Client: The target is the chromosomal replication initiator DnaA C-terminal domain-containing protein from a Flavobacteriaceae bacterium.

Target sequence: MTNNLYLNVGYLNDKDGKAQQEMTQKKALAITKERVKLMGYNWNELKSAKRHRHLTDMRKVVCSYLYDNRWTFPQIGKLLKMDHSSAIYHRRTFNELLQTDDQIQTLWLQFKNIQ

Starting minibinder sequence: MAKLVALGERYEPYFTPEERAFFRRVRAWGERHGPRSLLGERSLIRFFEIATAAEARRHAAQQ

Predicted structure:
Amino acid sequence: MTNNLYLNVGYLNDKDGKAQQEMTQKKALAITKERVKLMGYNWNELKSAKRHRHLTDMRKVVCSYLYDNRWTFPQIGKLLKMDHSSAIYHRRTFNELLQTDDQIQTLWLQFKNIQ
Amino acid sequence: MAKLVALGERYEPYFTPEERAFFRRVRAWGERHGPRSLLGERSLIRFFEIATAAEARRHAAQQ
């Protein structure tokens, strides 16, 4: 009895934890796609190689939001068609710009406040 | 720091008393450490949590 209880609890906890992480990631992606669409962005342009400032700013927002919601930098890079070191750079740069650039501040507040 | 304080002052009418107390601590900290000072990540996250909530209250008040 005791051995079966310990094994069952261990398995259930491991599977529930992984399933919870995947659900959180899936919800965050759905929210991101909807919010960027409502803000007037084209999702395929965000995944493109275009370097226009408004696209690179939104890529920083997307990288940072997904990272806050359990995505890894390699996963973010694969999604946005950039290597994971670029995704790390986008996150780090965003944290600095959030404190010093009022355009980034406005963009973040707009993104976070979409219902 | 100066940009964060300006943003917080814009939203201050919509902060709760606890949020306003946090913002005043941020402003006081910035006055001591200068306009080039940066908040640590934890305080930065908290700052934008209260700013996001204040923006939602501002929007609701205009409906």

Consultant: Every structure and binding outcome here is a computed prediction rather than a measurement.

Client: Take the claim that the binder's M1Y mutant binds better than the starting design. Agree or disagree?

Consultant: Disagree; it is predicted to bind far worse. Met1, at the binder's tip, only grazes the target's Gln99. With tyrosine there, the binder has no reliable placement on the target. So faint an original contact does not explain so large a loss.

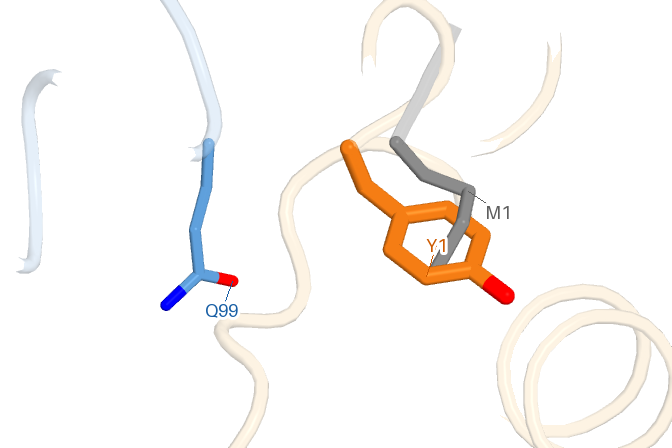
M1Y is shown near target Gln99, with the old side chain in gray, the new one in orange and target residues in blue. These views use one predicted model apiece and draw its polar contacts as dashes; the text follows the consensus of the predictions, so the two can differ.

Client: Does the mutant with M1F and K3R bind more tightly than the running best, still the starting design?

Consultant: No, far less tightly in the prediction. Lys3, in the binder's first helix, rests against target Thr100 and Asp102 and forms a salt bridge with the latter. Arginine keeps the positive charge, yet the mutant's position becomes uncertain. Neither swap can be blamed separately.

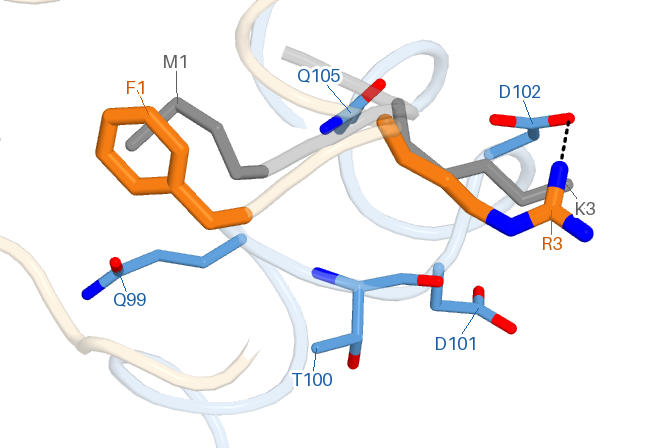
K3R and M1F are shown with target Gln99, Thr100, Asp102 and Gln105.

Client: Would M1F together with L4F hurt the binder's grip?

Consultant: Yes, it is expected to weaken binding greatly. Leu4 in the first helix lies against target Gln99, and with both phenylalanines no convincing bound arrangement emerges. The rings may be hard to accommodate near Gln99, though their effects cannot be separated.

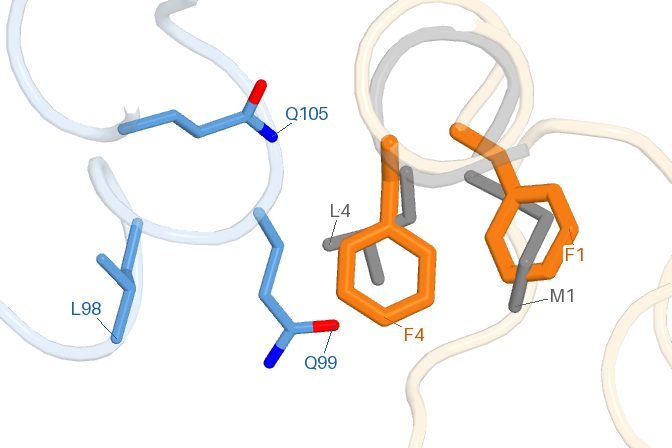
L4F and M1F are shown with target Leu98, Gln99 and Gln105, the mutant overlaid on the earlier design's pose.

Client: Which better describes the mutant with Y11V and T52N, a stronger binder than the running best or a weaker one?

Consultant: A much weaker one, as modelled. Binder Tyr11 in the first helix leans on target Leu109, while Thr52 in the third helix just brushes target Leu109, Lys112 and Asn113. The mutant cannot be placed with confidence. Valine may be too short to cover Leu109, but the asparagine could also contribute.

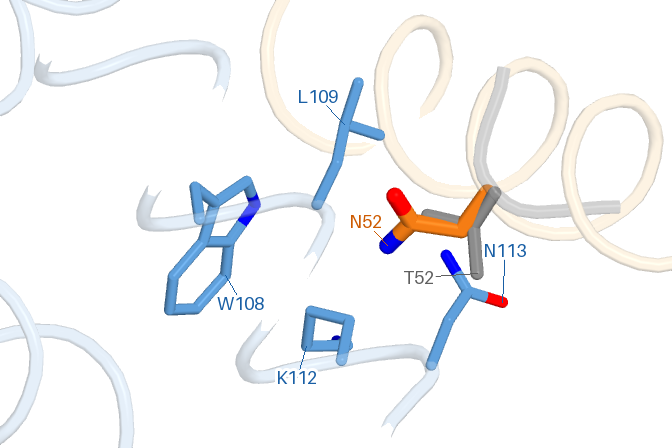
T52N is shown with target Trp108, Leu109, Lys112 and Asn113.

Client: Suppose I claim that K3D with A51V makes a better binder. Do you agree?

Consultant: I disagree; predicted binding is worse. Binder Asp3 still meets target Thr100 but loses the salt bridge to Asp102, whose negative charge it now shares. Val51 in the third helix sits more firmly on target Leu109 than alanine does, yet binder Leu7 loses Leu109 and binder Glu55 loses target Asn113. Charge reversal is a plausible cause, though it is not isolated.

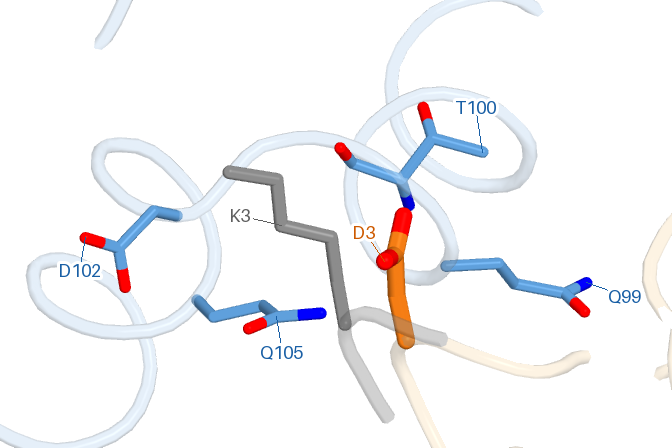
K3D is shown with target Gln99, Thr100, Asp102 and Gln105.

Client: Does the L7A mutant bind more tightly than the running best?

Consultant: No, less tightly by prediction. Leu7 reaches from the first helix to target Gln105 and Leu109, and with alanine the binding position is unsettled. A methyl group probably cannot supply the nonpolar cover that leucine gives.

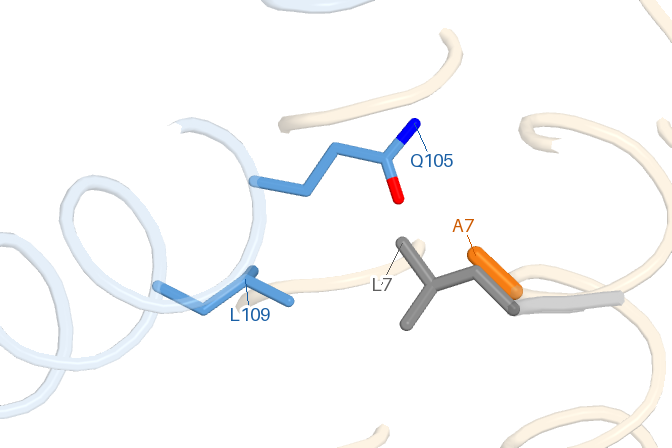
L7A is shown with target Gln105 and Leu109.

Client: Would I45R with T52V hurt the grip?

Consultant: No, the pair is predicted to improve it, and this mutant becomes the running best. Both swaps are in the third helix. Ile45 has no lasting target contact, whereas Arg45 forms a salt bridge with target Asp68 and a hydrogen bond to Asn95, despite the like charge of target Arg91 nearby. Val52 settles against target Lys112, which threonine only skims, although binder Phe48 loses contact with target Leu109. Charge pairing and nonpolar contact with lysine's long chain may both help.

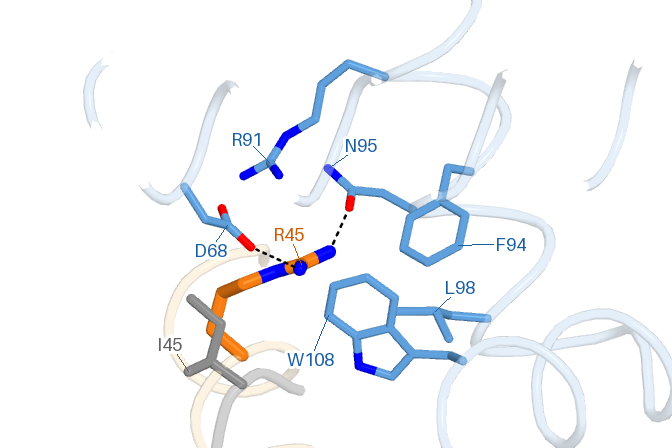
I45R is shown with target Asp68, Arg91, Asn95 and neighboring residues.

Client: Is the mutant that adds L4V and E31A stronger or weaker than this new running best?

Consultant: Stronger, as computed, so both swaps carry forward. Binder Val4 keeps leucine's contact with target Gln99, and position 31 in the second helix has no persistent target contact before or after. Elsewhere, binder Val52 gains contact with target Leu109. The binder may seat itself a little differently, but neither swap can take the credit alone.

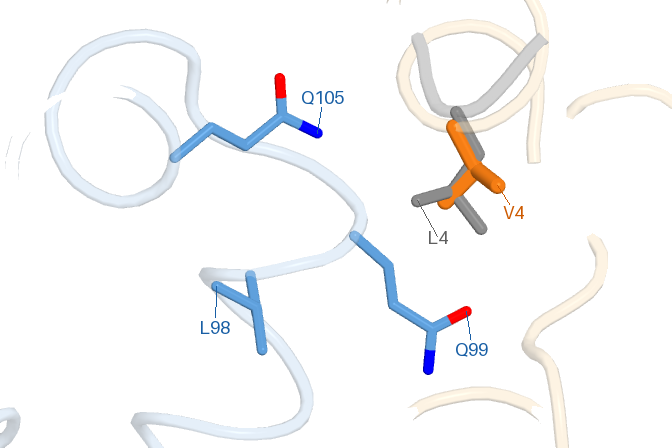
L4V is shown with target Leu98, Gln99 and Gln105.

Client: The claim is that the L38R mutant beats the running best. Agree or disagree?

Consultant: Disagree; its modelled binding is worse. Leu38, in a binder loop, rests on target Gln99. Arginine keeps that contact and adds a salt bridge to target Glu96, so the contacts do not explain the loss. In general, an exposed salt bridge may not repay the cost of stripping water from its charges.

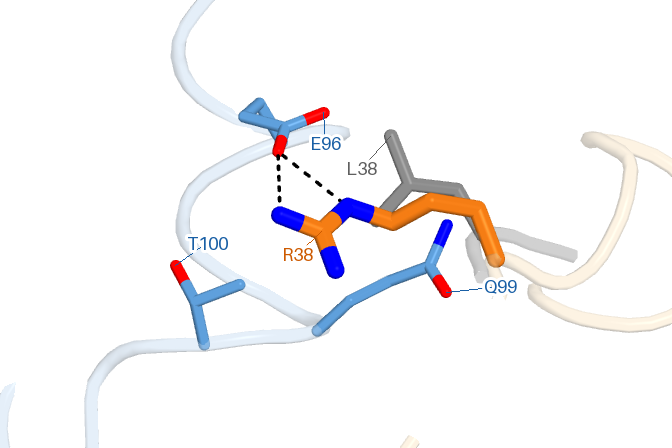
L38R is shown with target Glu96, Gln99 and Thr100.

Client: Does the L44F mutant hold the target more tightly?

Consultant: No, it is expected to bind far less tightly. Leu44 in the third helix nestles against target Asn95, Leu98 and Gln99, and phenylalanine leaves no dependable bound arrangement. Both residues are hydrophobic, which suggests that size and shape matter here.

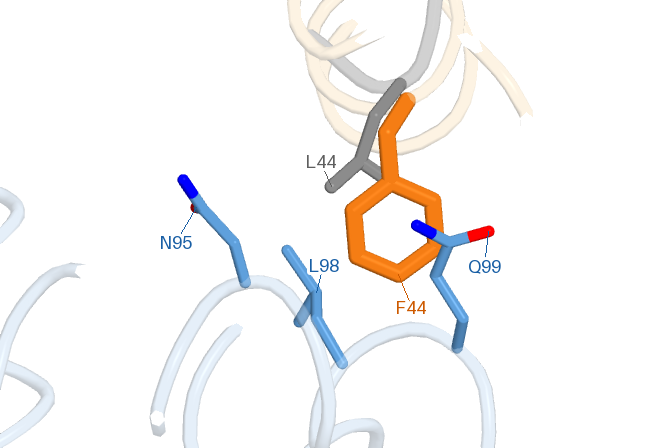
L44F is shown with target Asn95, Leu98 and Gln99, the mutant overlaid on the earlier design's pose.

Client: Would K3R with V52Q loosen the binder's hold?

Consultant: Yes, predicted binding weakens sharply. Binder Arg3 retains lysine's contacts with target Thr100 and Asp102, including the salt bridge, and adds a hydrogen bond to Thr100's backbone. Binder Gln52 keeps the contacts with target Lys112 and Asn113 and bonds to Lys112's backbone, but gives up valine's contact with Leu109. That nonpolar loss might outweigh the new hydrogen bonds, although K3R may share the blame.

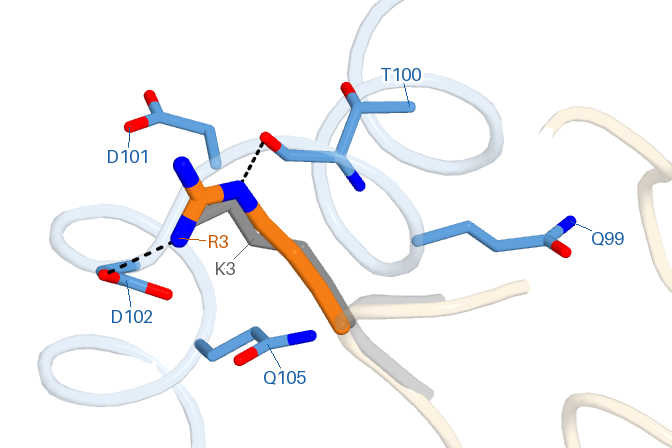
K3R is shown with target Gln99, Thr100, Asp102 and Gln105.

Client: Which describes the A56E mutant, a stronger binder or a weaker one?

Consultant: A weaker one in the prediction. Position 56 in the third helix only brushes target Asn113, as either alanine or glutamate. Binder Val52, however, loses target Leu109, so the harm may be indirect, through a shift in how the helix sits.

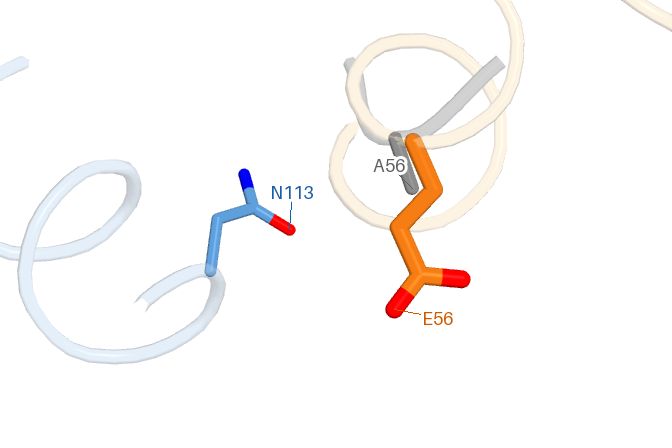
A56E is shown with target Asn113.

Client: Say I claim that L44E with A56E improves on the running best. Do you agree?

Consultant: I disagree; computed binding is far worse, with no trustworthy placement. Binder Leu44's snug fit against target Asn95, Leu98 and Gln99 probably suits a charged carboxylate poorly. A56E, beside target Asn113, does less harm alone, which suggests that L44E adds to the damage.

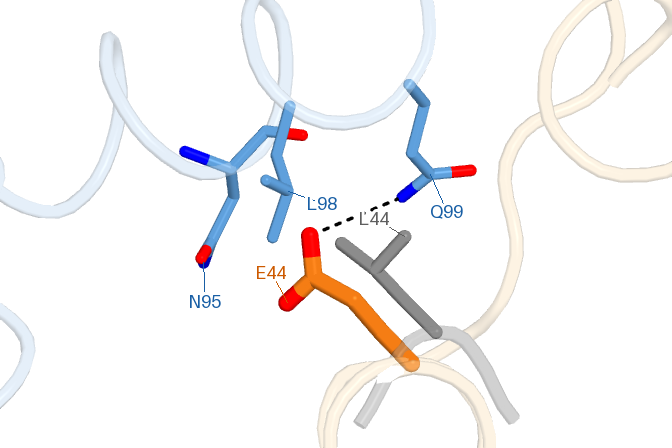
L44E is shown with target Asn95, Leu98 and Gln99.

Client: Does the mutant with L38N and R45K bind more tightly than the running best?

Consultant: No, much less tightly, as modelled. Binder Asn38 still lies against target Gln99, but Lys45 loses arginine's salt bridge to target Asp68 and finds no stable partner. Arginine's longer reach and broad charged tip may be needed, though the loop swap could also contribute.

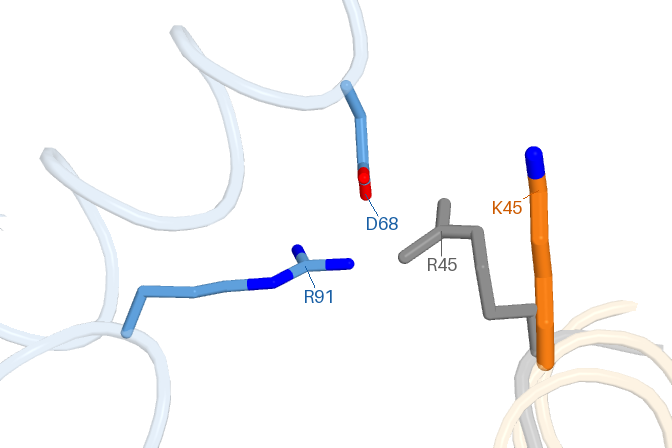
R45K is shown with target Asp68 and Arg91.

Client: Would L38K hurt the grip?

Consultant: Yes, it is predicted to weaken binding. Lysine preserves the loop's contact with target Gln99, while binder Leu7 loses target Gln105. As with arginine, reaching Gln99 seems insufficient, and leucine's branched, nonpolar shape may support the loop better.

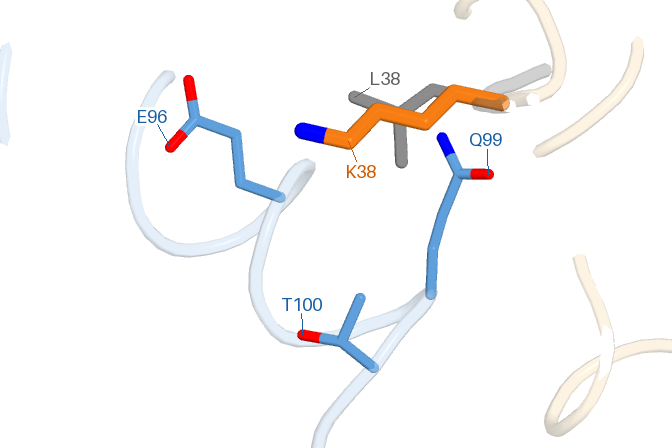
L38K is shown with target Glu96, Gln99 and Thr100.

Client: Is the L38G mutant a stronger binder than the running best, or a weaker one?

Consultant: A weaker one, by prediction. Without a side chain, binder position 38 hardly reaches target Gln99. Glycine may also make the loop floppier and so more costly to hold in place.

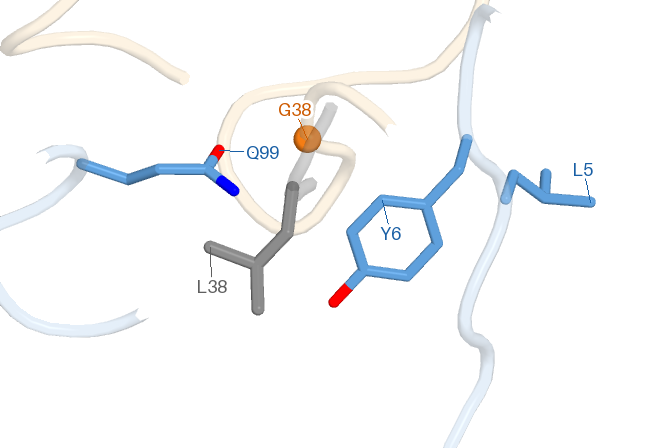
L38G is shown with target Leu5, Tyr6 and Gln99, the old binder overlaid on the new pose.

Client: Consider the claim that H59L makes a better binder. Agree or disagree?

Consultant: Agree, it is predicted to bind better, and it becomes the running best. His59, near the end of the third helix, makes no sustained target contact, whereas Leu59 rests against target Asn113. This probably extends the contact surface, and leucine's preference for helices may also help.

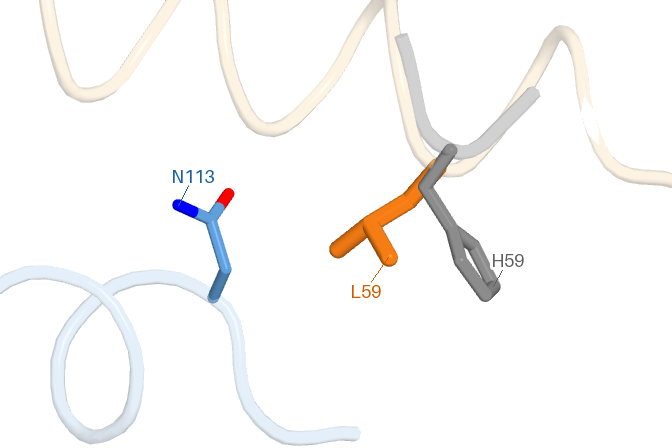
H59L is shown with target Asn113.

Client: Does the F48L mutant bind more tightly than that running best?

Consultant: No, it is computed to bind far less tightly. Phe48 in the third helix spans target Leu98, Gln105 and Trp108, while leucine reaches only Leu98. Binder Leu7 also loses target Leu109. Binder Lys3 gains contact with target Gln99 and a backbone hydrogen bond to Gln105, but these apparently cannot replace the broad aromatic ring.

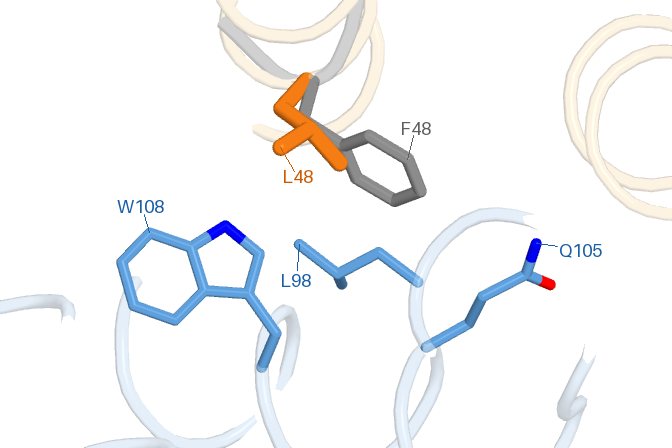
F48L is shown with target Leu98, Gln105 and Trp108.

Client: Which design is best overall?

Consultant: The one carrying L4V, E31A, I45R, T52V and H59L. It is predicted to bind far better than the start, and its interface is modelled with confidence.

Final sequence: MAKVVALGERYEPYFTPEERAFFRRVRAWGARHGPRSLLGERSLRRFFEIAVAAEARRLAAQQ

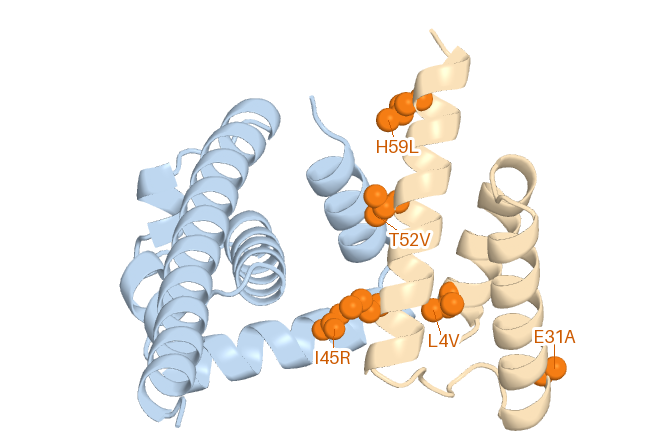
The whole final complex is shown with the target in pale blue, the binder in pale orange and the side chains that differ from the start as orange spheres.

Client: What does this target want from a binder?

Consultant: The predictions favor nonpolar side chains fitted to the target's helical surface. In the middle, they favor binder Leu44 against target Asn95, Leu98 and Gln99, and aromatic Phe48 against Leu98, Gln105 and Trp108. Binder Leu7, Tyr11 and Val52 cover target Leu109. Binder Val4 and Leu38 meet target Gln99, which also takes a backbone hydrogen bond from binder Leu39, while binder Glu55 and Leu59 lie against target Asn113.

They also favor particular charge pairs: binder Lys3 with target Asp102, binder Glu41 with target Arg91, and binder Arg45 with target Asp68.

In the binder, they argue against shrinking Leu7 or Phe48, replacing Leu38 with a positive residue or glycine, and placing tyrosine at 1, phenylalanine at 44 or glutamate at 56. Aspartate at 3, glutamate at 44, lysine at 45 and amide side chains at 52 also look unfavorable, though that evidence comes only from paired swaps. An extra salt bridge or hydrogen bond does not guarantee better predicted binding, especially when it replaces a well-fitted nonpolar side chain.